The starting design is an antibody Fv directed at a core-binding (CB) domain-containing protein from Lachnospiraceae. Every structure and outcome here reflects a model's prediction of the interface, not a laboratory measurement.

Target sequence: MNNTQIPIDELYDQLTLILQEEKYAKSTIQLYQEHVKRIKKFMLANNITDYSSSVADQYYKKEVESRDYNYTTKRFFRTVIRRCCGILKL

Starting design: VH: EVQLVQSGAEVKKPGESLKISCRGSGYTFTIQKIGWVRQMPGKGLEWMGIIDPGLDETRYSPSFQGQVTISADKSINTAYLQWSSLKASDTAMYYCARFNPKLRRGPAYYEYWGQGTLVTVSS VL: DIQMTQSPSSLSASVGDRVTITCRASQSVSNYLNWYQQKPGKTPKLLIYAASNLQSGVPSRFSGSGSGTDFTLTISSLQPEDFATYYCQQMTYSLPYSFGQGTKVEIK

This is the structural model for those sequences.
Amino acid sequence: MNNTQIPIDELYDQLTLILQEEKYAKSTIQLYQEHVKRIKKFMLANNITDYSSSVADQYYKKEVESRDYNYTTKRFFRTVIRRCCGILKL
Amino acid sequence: EVQLVQSGAEVKKPGESLKISCRGSGYTFTIQKIGWVRQMPGKGLEWMGIIDPGLDETRYSPSFQGQVTISADKSINTAYLQWSSLKASDTAMYYCARFNPKLRRGPAYYEYWGQGTLVTVSS
Amino acid sequence: DIQMTQSPSSLSASVGDRVTITCRASQSVSNYLNWYQQKPGKTPKLLIYAASNLQSGVPSRFSGSGSGTDFTLTISSLQPEDFATYYCQQMTYSLPYSFGQGTKVEIK
Repeated sequence: MNNTQIPIDELYDQLTLILQEEKYAKSTIQLYQEHVKRIKKFMLANNITDYSSSVADQYYKKEVESRDYNYTTKRFFRTVIRRCCGILKL
Repeated sequence: EVQLVQSGAEVKKPGESLKISCRGSGYTFTIQKIGWVRQMPGKGLEWMGIIDPGLDETRYSPSFQGQVTISADKSINTAYLQWSSLKASDTAMYYCARFNPKLRRGPAYYEYWGQGTLVTVSS
Repeated sequence: DIQMTQSPSSLSASVGDRVTITCRASQSVSNYLNWYQQKPGKTPKLLIYAASNLQSGVPSRFSGSGSGTDFTLTISSLQPEDFATYYCQQMTYSLPYSFGQGTKVEIK
């Protein structure tokens, strides 16, 4: 198993599974899922096929840091990215 | 209890339209994907495509791209498979199945299946 | 597209026989391979997931093995209720999630 990268659709399914096991509310799971969809769109636009820590850094810098989001919103994006990178180490 | 209940058998003529349904219950419909599988008379299982109802994302097998439309209505927990113009070769059993990833870093699988919808297209 | 080829296409066996069904992928699918059983006139039923994991409620006479391109489903002692068609399916997140053509097991 390659633990440095993962297909984005596999990441999506694994995150969904983990949040369900942790008893997160349906609406919260959907928020995480929508954020992964944003990461997927970024990857497609940049011809990236697999998620990695490097991809996560590129995404955050280009699509989150560069935007006028408040602290709480940026904190949530970092939390989602941290959870996604945690899946790589499974 | 997770259940997938499909609409009843259909007898149609070539050229007619058709939309069959798969209603999910016993789970949160919008966080799991629904796949469609065709089985022609006396033949094996064929994967047609998959929809994520929460994200409105649909993916098709190349063999079925442009031949059918997969959709969902989240308000009634229902996925759909539809044809704009049926052909005799569309005569088959159609199953829906829930896509369920249970292993960390492993395959999903179809644990829950609908009962099937028989579609017969004949002159 | 990843092609899944099952062997044999059909077989006849007696109650108590050891039955082996193989599935070959056209390229590596790692352990992302599932096995299903379909009895005549019934919906498919999951037997084995991730090549070797027995689904809850499936009799222990069923087992799966293999990784990469070559996979095996084994029934250690065939029972009358095992008369069915068996399908492998790859689920590598590389679409389409193709099935093998099926193996029909008939009781001699």

Residues are numbered sequentially along each chain. Binder residues are marked heavy or light, and all others belong to the target.

The Fv lies across a largely helical surface. Heavy CDR-H1 reaches target Q20 and K26, CDR-H2 faces Y12, K37 and K40, and CDR-H3 runs from D13 toward the target's two ends. Light Y32 and light Y93 meet the acidic patch of D9, E10 and D13. Each variant is built on and compared with the template, the best design so far.

## Heavy L55V

Binding is examined for heavy L55V, and the predicted result is a large loss. Heavy L55 rests against target Y12 and K37, with a backbone hydrogen bond to K37. The variant cannot be placed reliably, perhaps because the shorter valine fails to reach this surface.

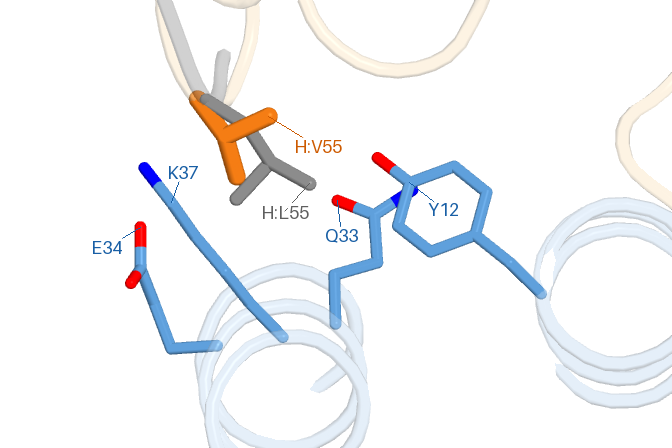
Heavy L55V on the template's pose near target Y12, Q33, E34 and K37, with the old side chain gray, the new orange and the target blue. These views use one predicted model apiece and draw its polar contacts as dashes; the description keeps to bonds found in a majority of the models.

## Heavy E57S

Next to the template, heavy E57S is predicted to bind far worse. Heavy E57 forms a salt bridge with target K40, despite lying near the like-charged D9. Serine leaves the pose uncertain, suggesting that the bridge outweighs the repulsion.

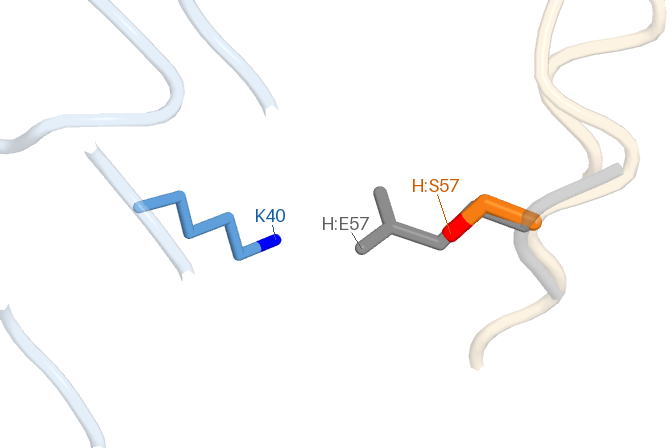
Heavy E57S on the template's pose, beside target K40.

## Heavy R105P

The heavy R105P swap sharply decreases predicted affinity. Heavy R105 lies against target M1, I6 and L90, pairs with E10 and bonds through its backbone to Q14. No dependable pose emerges with proline, which lacks the reach, charge and backbone NH of arginine.

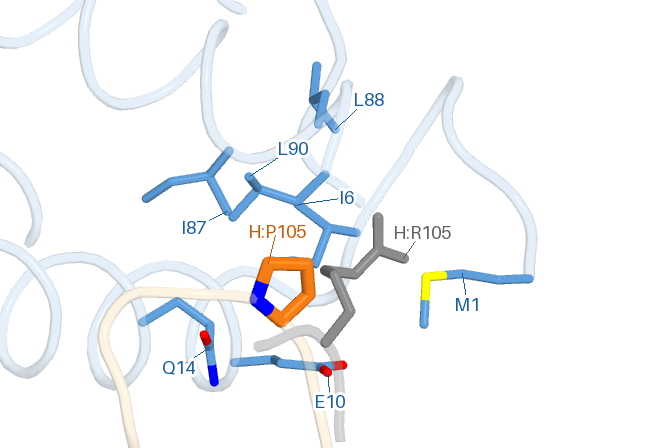
Heavy R105P on the template's pose, near target M1, I6, E10, Q14 and L90.

## Heavy D52N

Were the binder to take on heavy D52N, predicted binding would improve. Aspartate touches and hydrogen bonds to target Y12, whereas asparagine bonds to Q20 in a shifted pose. Heavy T30 and L55 also engage Q20, while CDR-H1 gives up contacts with K26, I29 and Q30. A neutral amide may suit this partly acidic face better. The variant becomes the template.

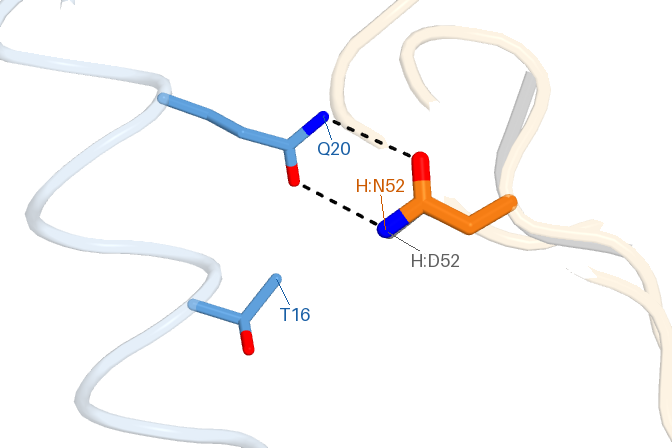
Heavy D52N near target T16 and Q20, with the old binder on the new pose.

## Heavy I31F + heavy R104E

For heavy I31F + heavy R104E, the computed result is approximate parity. Isoleucine touches target Q20 and E21, while phenylalanine spreads across T16, Q20, K26, I29, Q30 and Q33. Heavy position 104 keeps its backbone bond to Q14 despite the charge reversal. The pose shifts, and lost bonds to Q20 may offset the broader packing. The template stays.

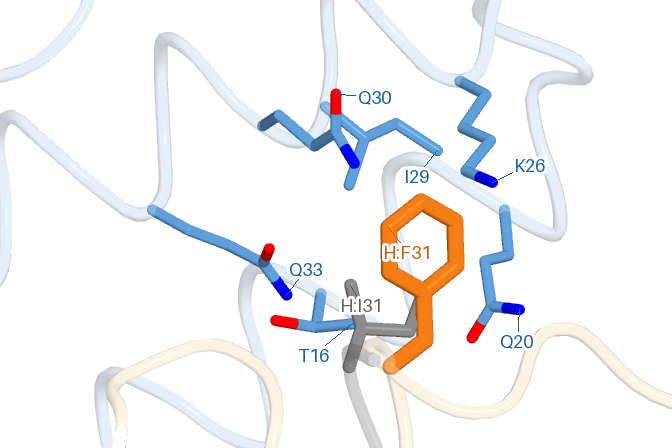
Heavy I31F among target T16, Q20, K26, I29, Q30 and Q33, with the old binder on the new pose.

## Light M91I

Compared with the template, light M91I is expected to bind worse. Neither side chain at this CDR-L3 position touches the target consistently, and light Y32 gains contact with target P7. The contacts do not explain the loss.

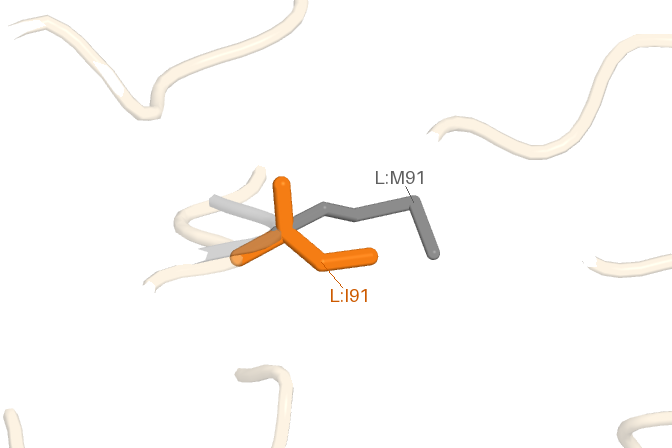
Light M91I, with no target residue close enough to draw.

## Heavy T28D

The heavy T28D swap increases predicted affinity. Threonine has no stable contact in the template, but aspartate settles against target K26, plausibly helped by opposite charge although no salt bridge appears. The pose shifts away from Q20, returning heavy I31 to I29 and heavy K33 and N52 to Y12. This variant becomes the template.

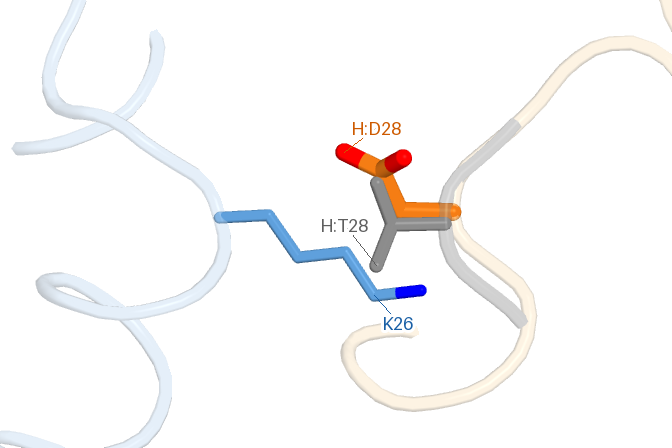
Heavy T28D beside target K26, with the old binder on the new pose.

## Light Y32K + light Y93N

With light Y32K + light Y93N, the binder would suffer a large predicted loss. Lysine replaces the packing and hydrogen bond of light Y32 at target E10 with a salt bridge. Light Y93 covers P7, D9, E10 and D13 and bonds to D13, whereas asparagine reaches only P7. The new bridge seems unable to compensate, though the swaps' effects cannot be separated here.

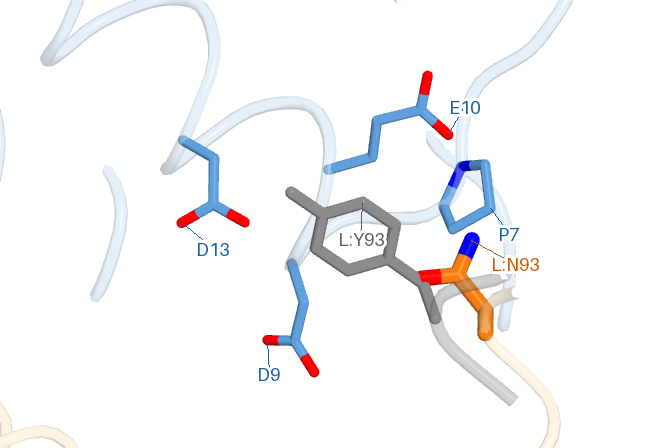
Light Y93N near target P7, D9, E10 and D13.

## Heavy R105I

The modelled result for heavy R105I is a loss of binding. Arginine lies against target M1, I6 and L90 and bonds to the backbone of N2 and Q5. Isoleucine holds no lasting contact, and the pose shifts. Together with proline, this suggests that the site needs length and hydrogen-bond donors as well as nonpolar surface.

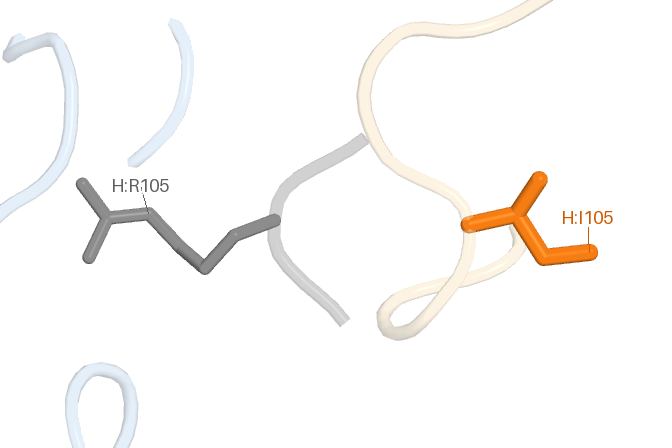
Heavy R105I with the old binder on the new pose and no target residue close enough to draw.

## Light Y93S

Against the template, light Y93S is predicted to bind far worse. Serine retains only target P7, losing the ring's cover of D9, E10 and D13 and the bond to D13. A hydroxyl without the aromatic ring's reach appears insufficient.

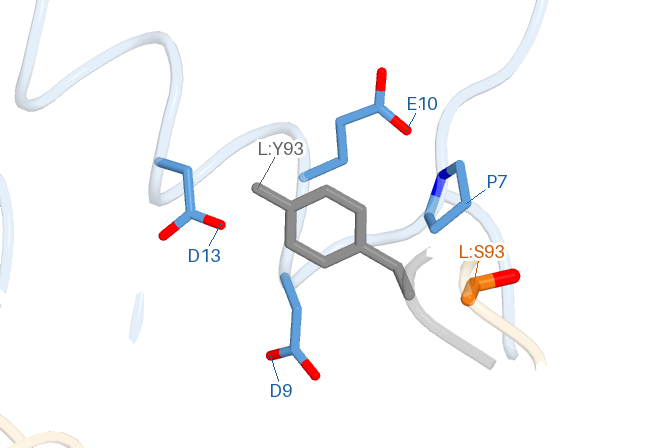
Light Y93S near target P7, D9, E10 and D13.

## Heavy K33A

Heavy K33A greatly decreases computed affinity. Lysine lays its chain against target Y12 and forms a salt bridge with D13. Alanine does neither, and heavy N52 also loses its packing with Y12. Both length and charge probably matter.

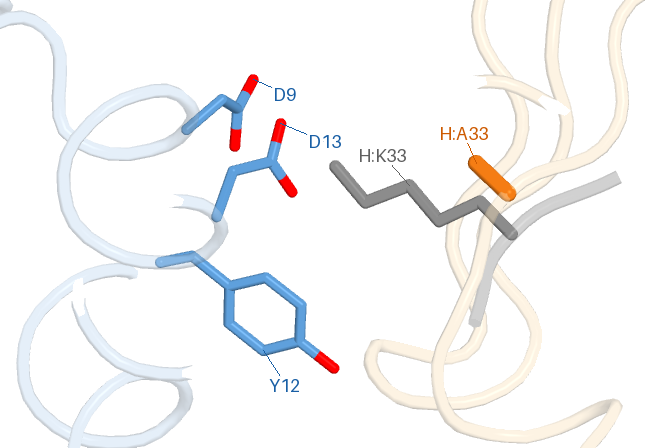
Heavy K33A near target D9, Y12 and D13.

## Heavy E57R

Adopting heavy E57R would bring a large loss of predicted binding. Arginine could in principle attract target D9, but it removes glutamate's bridge to K40 and would bring like charges together there. As with serine, the pose is unresolved, pointing again to the K40 pairing.

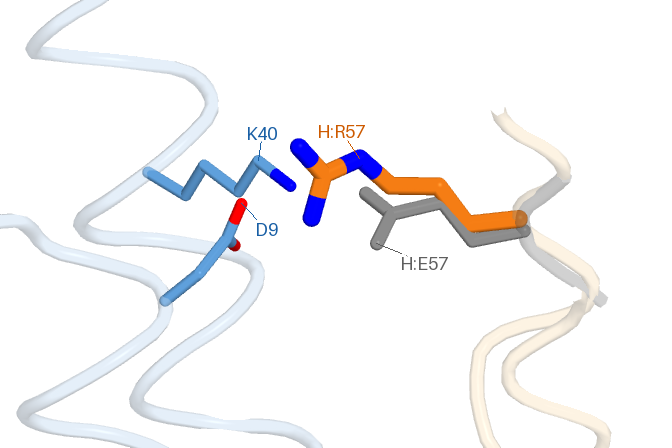
Heavy E57R on the template's pose, near target D9 and K40.

## Light Y32I

For light Y32I, the expected result is weaker binding. Tyrosine both touches and hydrogen bonds to target E10, while the shorter, nonpolar isoleucine makes no steady contact. Heavy R105 picks up E10 but releases N2 and Q5, apparently an inadequate exchange.

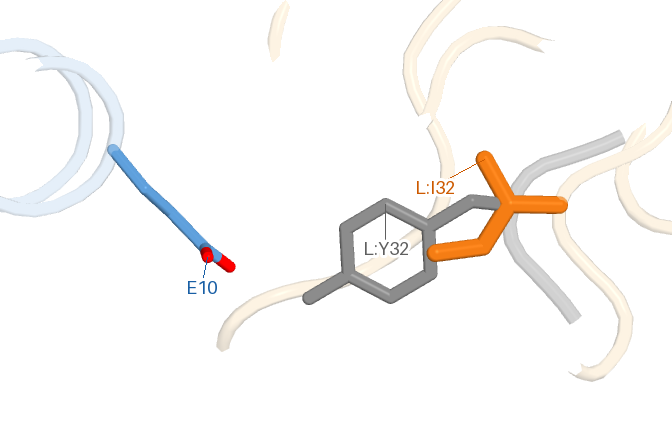
Light Y32I beside target E10.

## Heavy Q32E + heavy N100T

Next to the template, heavy Q32E + heavy N100T is modelled to bind worse. Glutamate keeps glutamine's hydrogen bond to target Q20, and heavy position 100 has no stable contact before or after. Heavy R105 gains E10 but loses Q5 and L90, and heavy N52 loses packing with Y12. These indirect changes may contribute, but neither swap can be singled out.

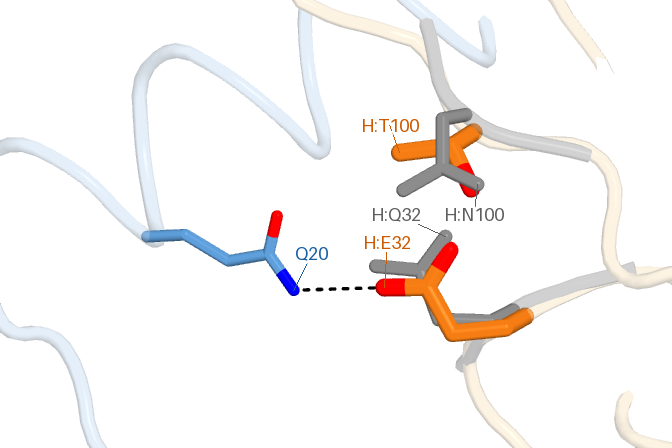
Heavy Q32E + heavy N100T near target Q20.

## Heavy Q32E + heavy F99T

Heavy Q32E + heavy F99T leaves predicted affinity about unchanged. The bond from heavy position 32 to target Q20 disappears, as does heavy F99's faint contact with D13. In a shifted pose, heavy D28 trades K26 for a salt bridge with K23 and heavy T30 bonds to Q20, possibly balancing the losses. The template stays.

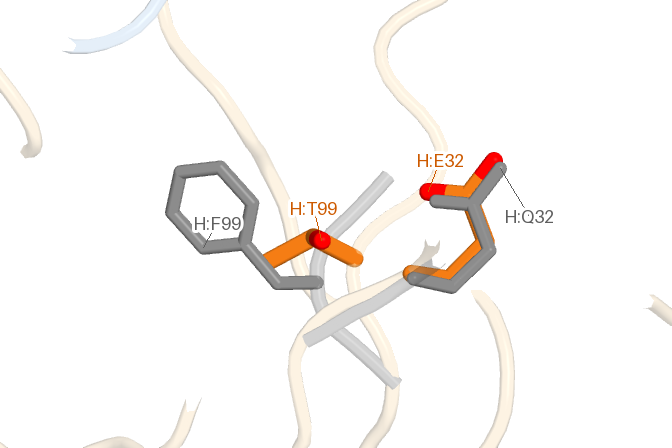
Heavy Q32E + heavy F99T with the old binder on the new pose and no target residue close enough to draw.

## Heavy L103A

Were the binder to carry heavy L103A, predicted binding would be about the same. Leucine only grazes target Q14, L17 and E21, and alanine bonds to Q14 through its backbone. The larger side chain seems to add little. The template stays.

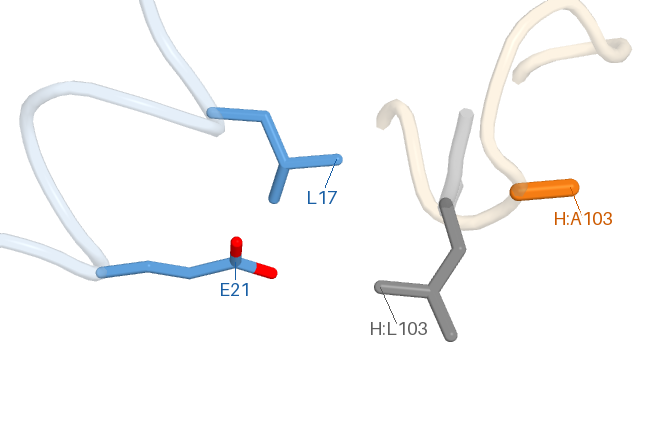
Heavy L103A near target L17 and E21.

## Heavy N100T + heavy P101V

For heavy N100T + heavy P101V, the predicted result is a gain in binding. Heavy position 100 still has no steady contact. Valine keeps proline's contact with target D13 and adds the nonpolar L17, while heavy I31 gains K26 and heavy R105 pairs with E10. The L17 packing is a plausible contributor, but neither swap is tested alone. Both enter the template.

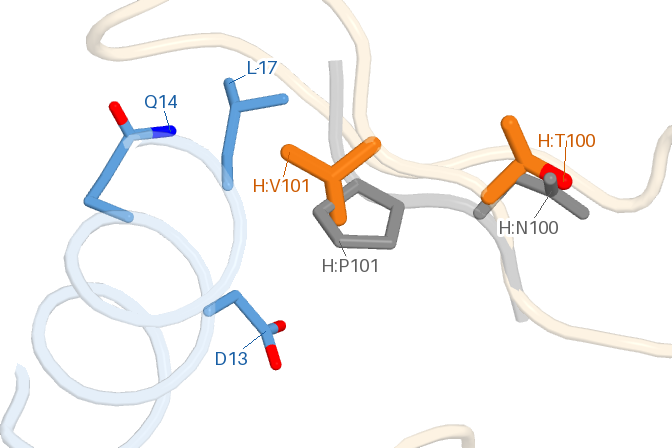
Heavy N100T + heavy P101V near target D13, Q14 and L17.

## Heavy L55N + heavy G106K

Relative to the template, heavy L55N + heavy G106K is expected to bind far worse. Asparagine exchanges leucine's contacts with target Y12, E34 and K37 for a hydrogen bond to Y12. Lysine loses glycine's light touch on E10 and Q14, and CDR-H1 releases K26 and I29. Lost leucine packing would fit the valine result, though the lysine may share responsibility.

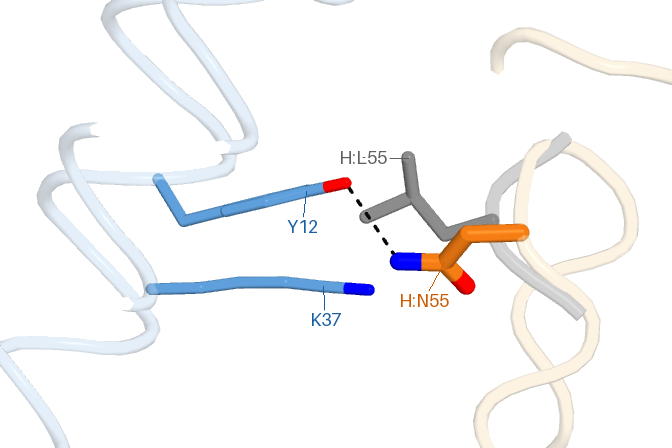
Heavy L55N near target Y12 and K37, with the old binder on the new pose.

## The best design

The best design carries heavy T28D + D52N + N100T + P101V. It is predicted to bind far better than the start, with a confidently modelled interface.

Final design: VH: EVQLVQSGAEVKKPGESLKISCRGSGYDFTIQKIGWVRQMPGKGLEWMGIINPGLDETRYSPSFQGQVTISADKSINTAYLQWSSLKASDTAMYYCARFTVKLRRGPAYYEYWGQGTLVTVSS VL: DIQMTQSPSSLSASVGDRVTITCRASQSVSNYLNWYQQKPGKTPKLLIYAASNLQSGVPSRFSGSGSGTDFTLTISSLQPEDFATYYCQQMTYSLPYSFGQGTKVEIK

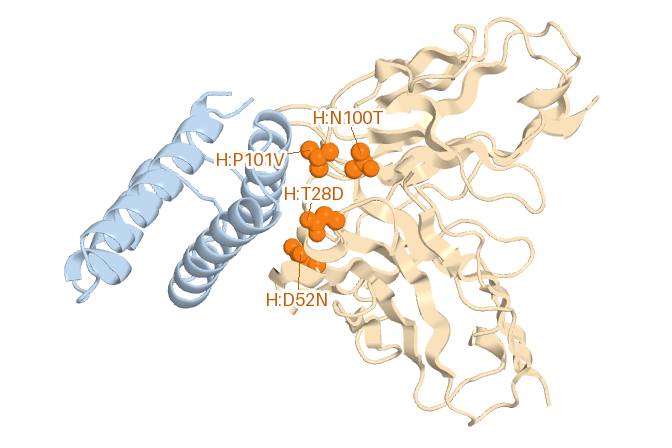
The final complex, with the target pale blue, the binder pale orange and changed side chains as orange spheres.

## What the target wants

The predictions favor long charged side chains at key positions: lysine at heavy 33 for target Y12 and D13, glutamate at heavy 57 for K40, and arginine at heavy 105 for E10 and the target's ends. They favor tyrosines at light 32 and 93 over the acidic patch, and leucine at heavy 55 against Y12 and K37.

Around these, they prefer aspartate at heavy 28 near target K26, neutral asparagine at heavy 52, and threonine and valine together at heavy 100 and 101, with the valine reaching L17. Heavy 103 tolerates alanine.

They disfavor shortening the key side chains, reversing the charge at heavy 57, placing proline at heavy 105, and replacing light M91 with isoleucine even though it makes no steady target contact.